Designing an antibody Fv against a Bradyrhizobium spike base protein

A surface built from strands and loops presents a mixed chemical problem: its nonpolar side chains favor burial, while its polar groups need hydrogen-bond partners to replace the water a binder displaces. The target here, a Bradyrhizobium spike base protein of the RCAP_Rcc01079 family, posed that problem for an antibody Fv. All structures and binding outcomes described were computed, not measured.

Target sequence: MAPRPGAALRGDTTGIRSAAAVDISSTDATLTNITRGLYVGVSGNVVVQFSDDADSATVTLKNLVAGVWHPIQVQKIIKSGTTATDIVAGY

Starting Fv: VH: EVQLVESGGGLVQPGGSLRLSCAASGFSLGGYGMHWVRQAPGKGLEWVAYILGFGVGTSYADSVKGRFTISADTSKNTAYLQMNSLRAEDTAVYYCARFSVGFDRDDDDFYALGLDYWGQGTLVTVSS VL: DIQMTQSPSSLSASVGDRVTITCRASQSTVNYVAWYQQKPGKAPKLLIYSTSRLESGVPSRFSGSRSGTDFTLTISSLQPEDFATYYCQQQYGATLTFGQGTKVEIK

Computed backbone of the complex, before any changes:
């Protein structure tokens, strides 16, 4: 079972110190480091594998809010099912 | 103890320029959406501009687009609003405010928290 | 462009009254509405976020709801400290839009 972000996270993205664009136009994105947060430019869902996910397990995160950091720690962004765009990973 | 403190307001002639500052403490502004919201005397709230830290995104109200520029310096934990070509209708108290999100773990669903912290405001008066 | 039409623009009420303020979104794409209270000379204060969720420290007499494109702030039993101006705010993408405000005055 993949670990999940805490329900009590209140937009707290303390610790993000850098950002890099995520490209899933052709394939899933395996991130170079576990993220401290995700940004989307256009609202939608993002399909992910969390930092502690043992393997193949995926989770659909719903209704990411455009224009803000979301406090999630993930290692992979999955192309299939992801409807949000302009995704940026924060580290 | 989240705190936002605006500064840089004052009296300026039409066509002039001002730069407003929003100093943040108790959090790192780079992890949040920072907004400027203004309120003309006796009037309601008007959204002005938005920036997400690290230069990820900016947005502006149509009324200020092309004249105002929002920026941030994460090393100083401060957001800025550069206001050029000022007009009388730009006269207002300018607030900075923090926008953030929450997460519902049971549904894997994000939600907006709105503007949860505001500064005290700084007055800009554009008058001949 | 999304507009938030807030009504009434003002109202007079007595302590203990039930007060209802409505914002109508011009488009059904509005998903989130926040409500703010502002007293003269002060910055706005967040009351309700995500349409119906109560901000920490806000009394339970405040509540928010939605029906279609109509968003409602309700004060179940008005208290002396509730005389203020109230604003709704929608978020669509990175853009925010406020209603024009509702001034709640003592009768």
């Amino acid at each position: 079972m993949a670990p999940r972000p805490g329900a009590a996270l209140r937009g707290d993205t303390t610790g993000i110190r850098s950002a890099a664009a995520v490209d899933i136009s052709s394939t899933d994105a395996t991130l170079t480091n576990i993220t401290r947060g995700l940004y989307v430019g256009v609202s939608g869902n993002v399909v992910v594998q969390f930092s502690d996910d043992a393997d193949s397990a995926t989770v659909t995160l719903k209704n990411l809010v455009a224009g803000v950091w979301h406090p999630i720690q993930v290692q992979k962004i999955i192309k299939s099912g992801t409807t949000a765009t302009d995704i940026v990973a924060g580290y | 103890e989240v705190q936002l403190v605006e500064s840089g307001g004052g009296l300026v002639q039409p066509g002039g320029s001002l730069r407003l500052s929003c100093a943040a403490s108790g959090f790192s502004l780079g992890g949040y959406g920072m907004h400027w919201v203004r309120q003309a005397p006796g009037k309601g709230l008007e959204w002005v501009a938005y920036i997400l830290g690290f230069g990820v995104g900016t947005s502006y109200a149509d009324s200020v687009k092309g004249r105002f520029t929002i920026s941030a310096d994460t090393s100083k934990n401060t957001a800025y609003l550069q206001m050029n070509s000022l007009r009388a209708e730009d006269t207002a108290v300018y607030y900075c405010a923090r926008f953030s999100v929450g997460f519902d773990r049971d549904d894997d669903d994000f939600y907006a928290l709105g503007l949860d912290y505001w500064g005290q405001g700084t007055l800009v008066t554009v008058s001949s | 462009d999304i507009q938030m039409t807030q009504s009434p623009s003002s109202l007079s009420a007595s302590v203990g009254d039930r007060v209802t303020i409505t914002c109508r979104a011009s488009q059904s794409t509005v998903n989130y509405v926040a409500w703010y209270q502002q007293k003269p000379g002060k910055a706005p204060k967040l009351l309700i976020y995500s349409t119906s969720r109560l901000e920490s420290g806000v009394p339970s007499r405040f509540s928010g709801s939605r029906s279609g494109t109509d968003f409602t702030l309700t004060i179940s039993s008005l208290q002396p400290e509730d005389f203020a101006t109230y604003y709704c705010q929608q978020q669509y993408g990175a853009t925010l839009t406020f209603g024009q405000g509702t001034k709640v005055e003592i009768k």

Numbering runs sequentially along each chain and follows no antibody scheme. Binder residues are marked heavy or light, and unmarked residues belong to the target. Each candidate was made from and compared with the baseline, the best design up to that point.

The first candidate combined heavy S100E and light Y32F. The serine, in CDR-H3, had no lasting target contact, and the tyrosine, in CDR-L1, grazed N63 and V65. The result was a large predicted loss. No reliable complex emerged, leaving it unclear whether the added charge or the missing hydroxyl mattered.

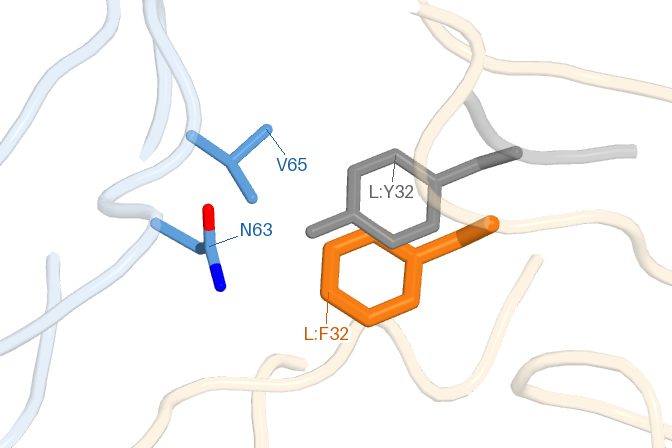
Light Y32F near N63 and V65, with the old side chain gray, the new one orange and target residues blue. Dashes in these pictures mark polar contacts in a single prediction; the discussion ignores those that don't recur across predictions.

Next came heavy F110L with light E55G and light G93K. The CDR-H3 phenylalanine lay against L61, L64, H70 and I72 and paired its backbone with that of K62. The glutamate formed a salt bridge with R10, and the glycine brushed A66. A large predicted loss followed, with no dependable binding geometry. Leucine may have filled the ring's mostly nonpolar site poorly, though either light-chain change could have contributed.

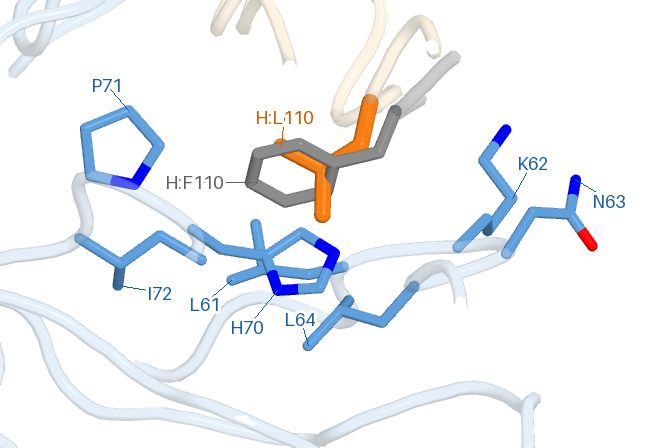
Heavy F110L among L61, L64, H70 and I72.

Heavy Y32H and heavy L52A altered a CDR-H1 tyrosine hydrogen-bonded to the G11 backbone and a CDR-H2 leucine resting against Y39, V68 and W69. The pair gave a predicted gain and became the baseline. Histidine only skimmed G11, T13 and W69, and alanine retained just Y39. However, the heavy G53 backbone now bonded to W69 and heavy F103 reached I72, while heavy V101 left V65. Smaller side chains may have let the loops settle differently around W69.

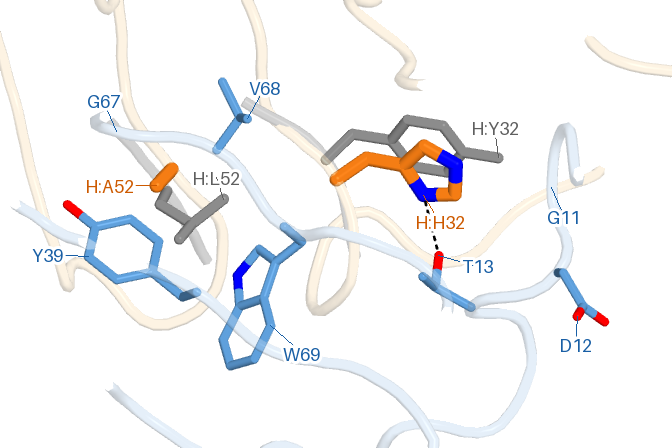
Heavy L52A and heavy Y32H with G11, T13, Y39, V68 and W69.

In CDR-H2, heavy Y50I and heavy V56T replaced a tyrosine bonded to the G67 backbone and a valine lying against Y39 and W69. This candidate suffered a large predicted loss and could not be placed with confidence. Isoleucine lacks tyrosine's hydroxyl, and threonine brings polarity to an aromatic patch, so either was a plausible cause.

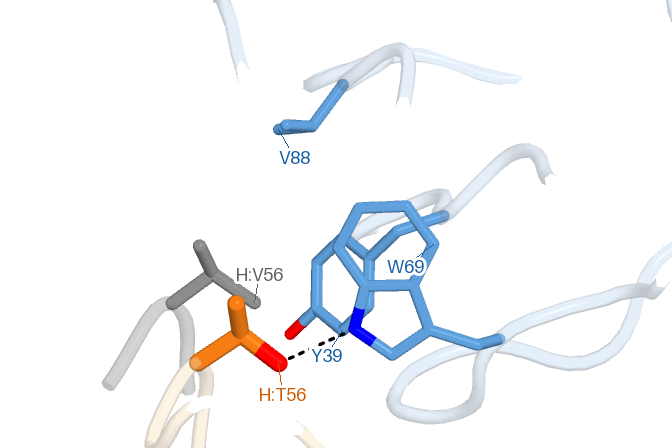
Heavy V56T beside Y39, W69 and V88.

Heavy R98E and heavy F103Y changed a CDR-H3 arginine at the fringe of R10 and a phenylalanine contacting L61 and I72. Predicted binding stayed about level, and neither was kept. Glutamate formed a salt bridge with R10, while tyrosine moved to L9. The charge pairing may have been offset by the ring's departure from its former partners.

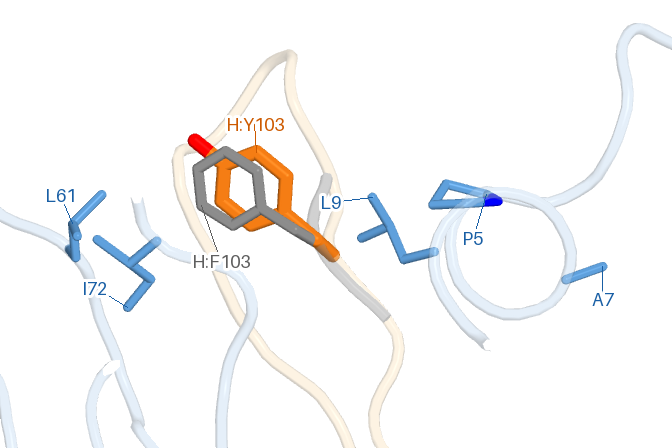
Heavy F103Y with L9, L61 and I72.

Another candidate joined heavy D107G to heavy F110Q. Both original residues bonded to K62 through their backbones, and the ring occupied the L61, L64, H70 and I72 cluster. The outcome was a predicted loss. In a shifted complex, glycine made no stable contact, and glutamine bonded to the K62 backbone but left the cluster. Heavy D108 and heavy D109 also lost hydrogen bonds, suggesting that the missing ring, a more flexible backbone or both had loosened the loop.

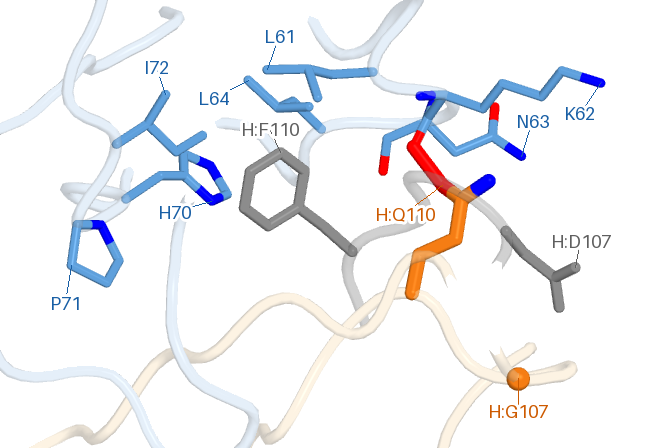
Heavy F110Q and heavy D107G near L61, K62, L64, H70 and I72.

Heavy D108E lengthened an aspartate that touched V59 and paired backbones with K62, while heavy L113F replaced a leucine against R10. There was little predicted change, so the baseline stood. Glutamate kept V59 and phenylalanine met P5 and G6, but CDR-H3 lost hydrogen bonds to K62 and N63. The new packing perhaps compensated.

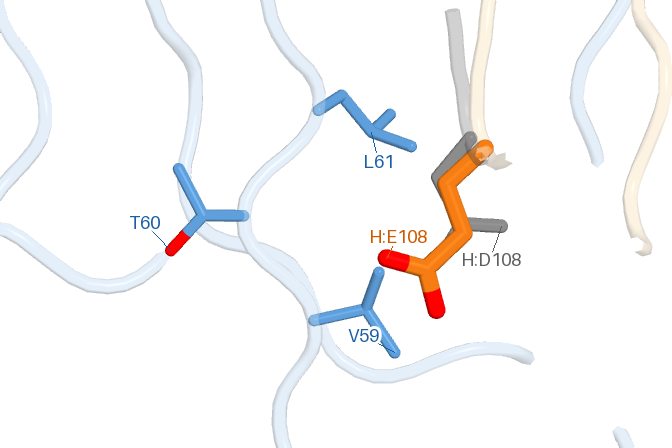
Heavy D108E alongside V59, T60 and L61.

Heavy G30S and heavy D104E affected a CDR-H1 glycine that brushed W69 and a CDR-H3 aspartate with no regular partner. The prediction hardly moved, and both were dropped. Serine lay against I16 and bonded to its backbone, while glutamate stayed unengaged. Heavy V101 regained V65 as heavy F103 lost I72, possibly an even trade.

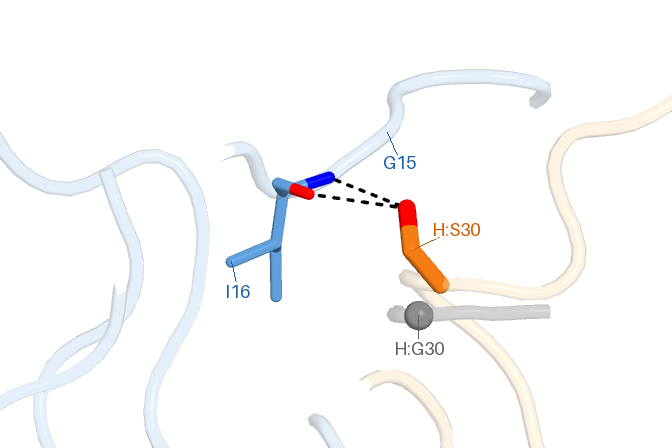
Heavy G30S next to G15 and I16.

Heavy G31D, heavy D108N and heavy D109E came together. Beforehand, the glycine's backbone bonded to T13, heavy D108 engaged V59 and the K62 backbone, and heavy D109 bonded to N63. A predicted gain made this the new baseline. The new aspartate bonded to the I16 backbone, asparagine preserved the K62 pairing, and glutamate lay along K62 and N63. Heavy F110 added a backbone bond to N63, although heavy F103 left I72. A better polar fit was a likely explanation, but no single substitution could be credited.

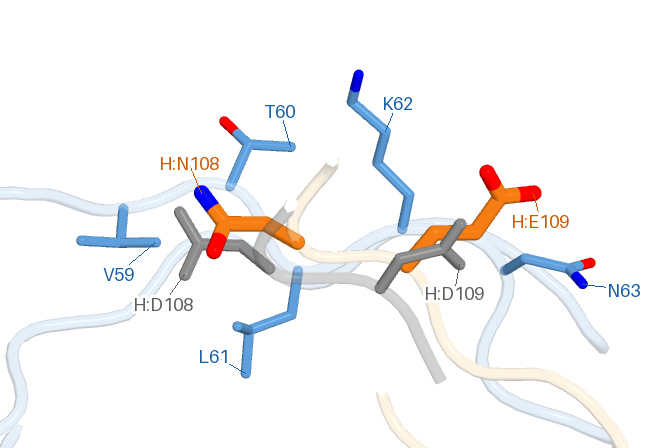
Heavy D108N and heavy D109E along the target stretch from V59 to N63.

Heavy D31I and heavy F103L then replaced the aspartate bonded to I16 and the ring resting on L61. Predicted binding was about the same, and the baseline remained. Isoleucine settled against G15, and leucine only grazed G6 and I72. New contacts from heavy F54 to A19 and heavy N108 to L61 may have made up the difference.

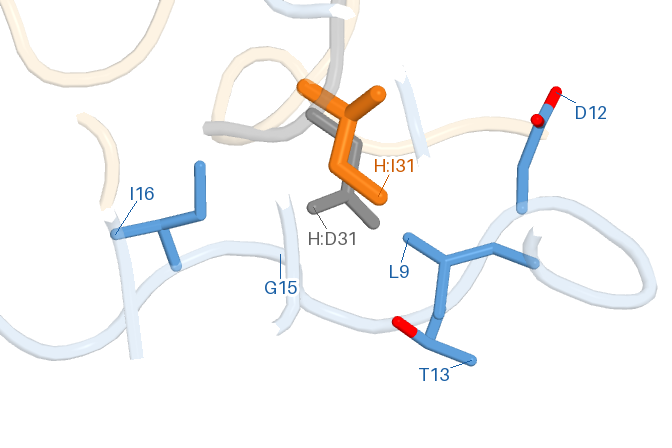
Heavy D31I near T13, G15 and I16.

The next set was heavy S28Q, heavy V56L and heavy F99G. The serine skimmed G15, the valine contacted Y39 and W69, and the CDR-H3 phenylalanine covered V68. Together they produced a predicted loss. The binder shifted, leucine kept only W69, and neither glutamine nor glycine held a contact. Removing the ring from V68 was a plausible cost, though it was not tested alone.

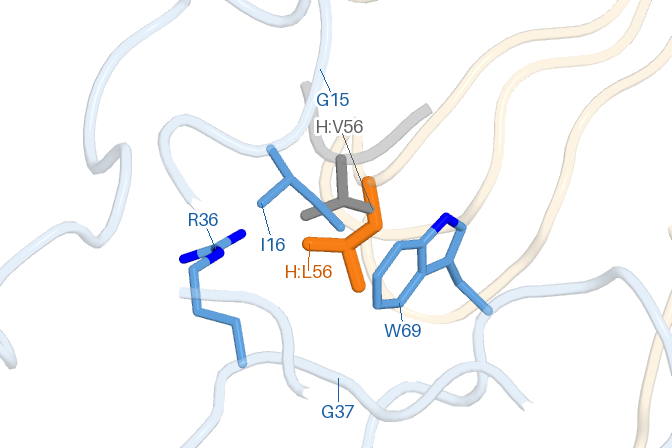
Heavy V56L near R36, G37 and W69, with the old binder superimposed on the new pose.

Heavy F54S removed a CDR-H2 ring lying across I16, R17 and S18, and heavy V101M extended a CDR-H3 residue touching H70. This registered as a predicted loss. With the binder repositioned, serine hydrogen-bonded to W69 and methionine reached V65, V68 and H70, while heavy E109 left N63. The added contacts apparently did not repay the surface the ring had covered.

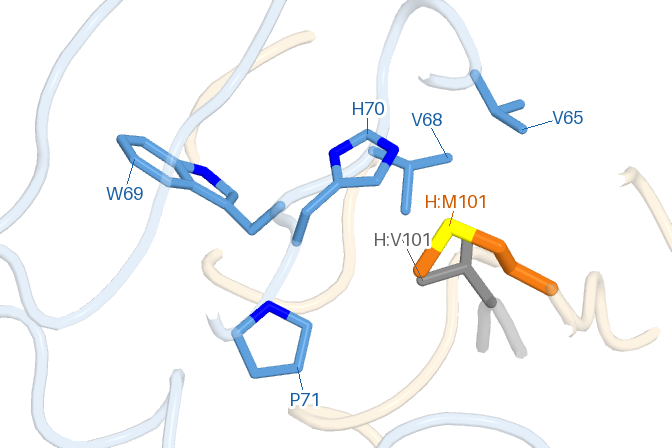
Heavy V101M with V65, V68 and H70.

Heavy D31S was paired with light R53W, replacing the aspartate bonded to the I16 backbone and a CDR-L2 arginine with no persistent contact. Neither a gain nor a loss was predicted, and the pair was set aside. Serine rested against I16 and tryptophan found no partner, suggesting that the aspartate's hydrogen bond was dispensable.

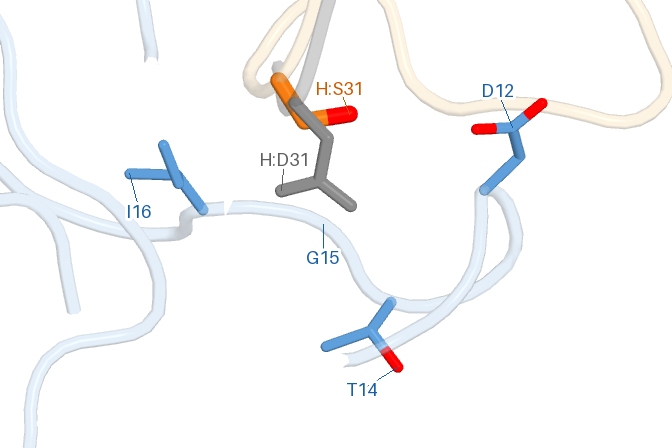
Heavy D31S beside D12, T14, G15 and I16.

Heavy V56L, heavy F110H and light G93Y changed the valine on Y39 and W69, the ring among L61, L64, H70 and I72, and the CDR-L3 glycine bordering A66. The predicted loss was large, and no trustworthy arrangement was found. Histidine may have been too polar for the cluster, although added bulk at the other positions could also have interfered.

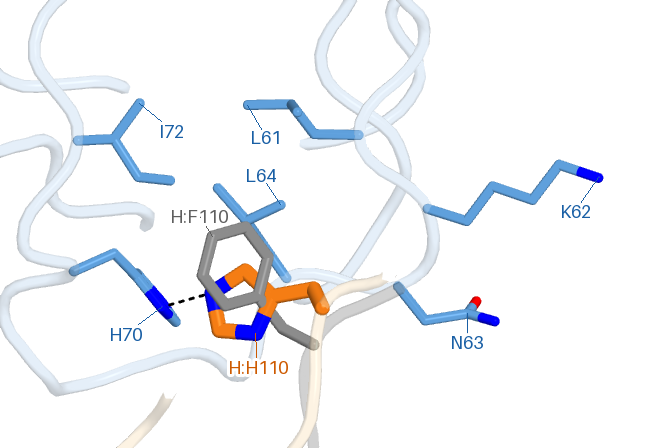
Heavy F110H amid L61, L64, H70 and I72.

Heavy D107N and heavy N108D moved a negative charge one step along CDR-H3, from a residue grazing K62 to one paired with its backbone. The swap was roughly neutral in predicted binding and was not retained. The complex shifted, both residues made backbone bonds to K62, and light Y32 met N63. Backbone bonding probably depended little on which side chain carried the charge.

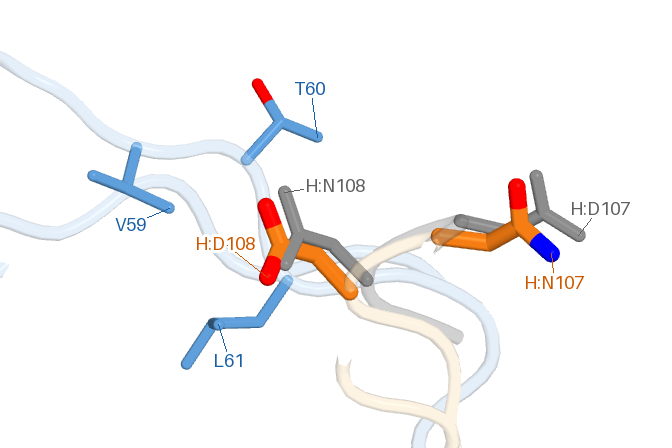
Heavy N108D and heavy D107N by V59, T60 and L61.

Heavy A52P, heavy D104E and heavy E109D replaced the alanine on Y39, an unengaged aspartate and the glutamate along K62 and N63. A predicted loss resulted. Proline touched Y39 and G67, heavy E104 stayed free, and heavy D109 bonded to N63, while heavy F110 lost its own backbone bond there. That exchange, or proline's constraint on CDR-H2, may have been responsible.

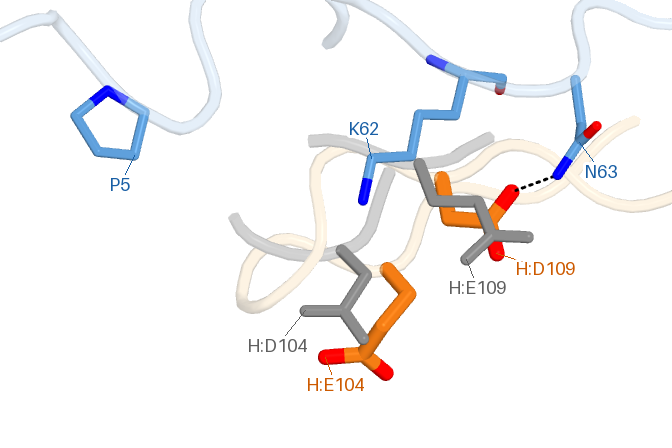
Heavy E109D and heavy D104E with P5, K62 and N63.

Heavy G30L, heavy N108M and heavy L113N altered a glycine skimming I16 and W69, the asparagine paired with K62, and a leucine that by now had no stable contact. Predicted binding held about steady, leaving the baseline in place. Methionine kept the backbone pairing and reached P3, while the other new residues stayed unengaged. These side chains seemed to have considerable freedom.

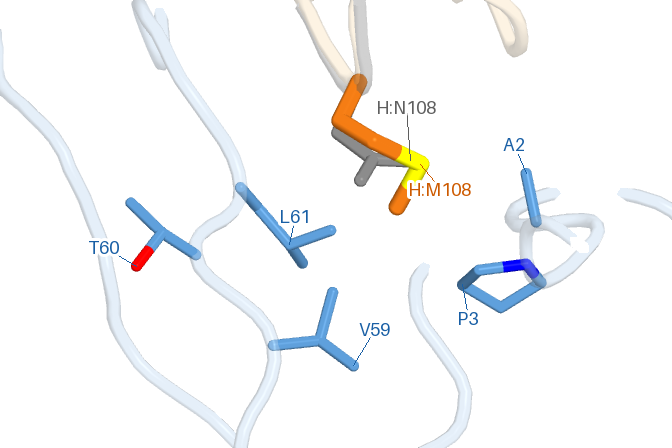
Heavy N108M near P3, V59, T60 and L61.

Heavy A52L, restoring the original leucine, was combined with light A94M in CDR-L3. The heavy-chain alanine touched Y39, and the light-chain one brushed A66. This brought a predicted gain, and both were kept. In a shifted complex, leucine spanned Y39, V68 and W69, and methionine joined it on Y39. Heavy S28 and light Q91 gained hydrogen bonds to the backbones of G15 and A66, respectively. Fuller burial of the aromatic patch may have helped, but removing this leucine had also accompanied a predicted gain, so its own contribution remained unresolved.

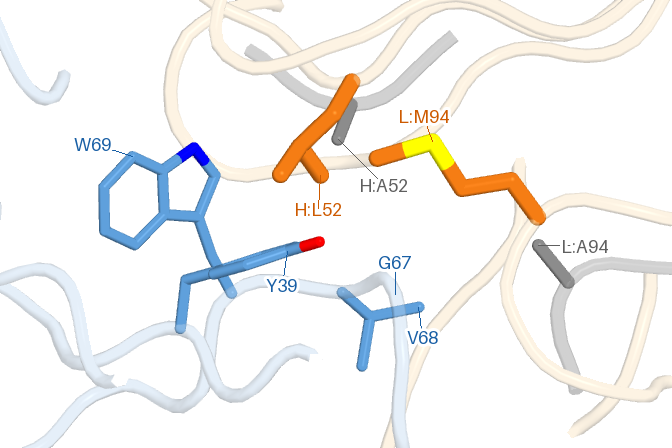
Heavy A52L and light A94M around Y39, G67, V68 and W69.

That candidate was the best overall, with a large predicted gain over the start and a confidently modelled interface. It carried heavy G31D, heavy Y32H, heavy D108N, heavy D109E and light A94M.

Final Fv: VH: EVQLVESGGGLVQPGGSLRLSCAASGFSLGDHGMHWVRQAPGKGLEWVAYILGFGVGTSYADSVKGRFTISADTSKNTAYLQMNSLRAEDTAVYYCARFSVGFDRDDNEFYALGLDYWGQGTLVTVSS VL: DIQMTQSPSSLSASVGDRVTITCRASQSTVNYVAWYQQKPGKAPKLLIYSTSRLESGVPSRFSGSRSGTDFTLTISSLQPEDFATYYCQQQYGMTLTFGQGTKVEIK

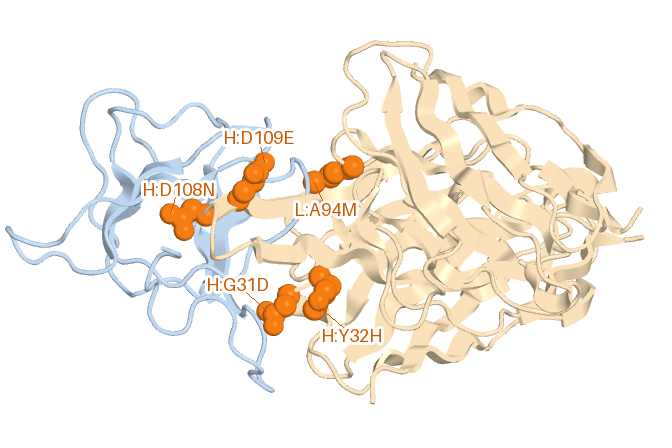
The whole final complex, with the target pale blue, the binder pale orange and side chains that differ from the start as orange spheres.

Overall, the predictions favored nonpolar coverage supported by hydrogen bonds to the target's backbone. The clearest preference was for phenylalanine at heavy 110, against L61, L64, H70 and I72. Every candidate that replaced it showed a predicted loss, although each had other substitutions too. The favored design also placed heavy F54 across R17 to A19, heavy F99 on V68, and the aliphatic heavy L52, heavy V56 and light M94 around Y39 and W69. Heavy Y50 supplied a hydrogen bond to the G67 backbone.

Along K62 and N63, the predictions favored backbone bonding from CDR-H3, with glutamate at heavy 109, while heavy 30, 31, 103, 108 and 113 accepted varied side chains. They weighed against combinations that stripped the contacting rings from heavy 50, 54, 99 or 110, replaced the valine at heavy 56 or put proline at heavy 52, and against pairing heavy S100E with light Y32F.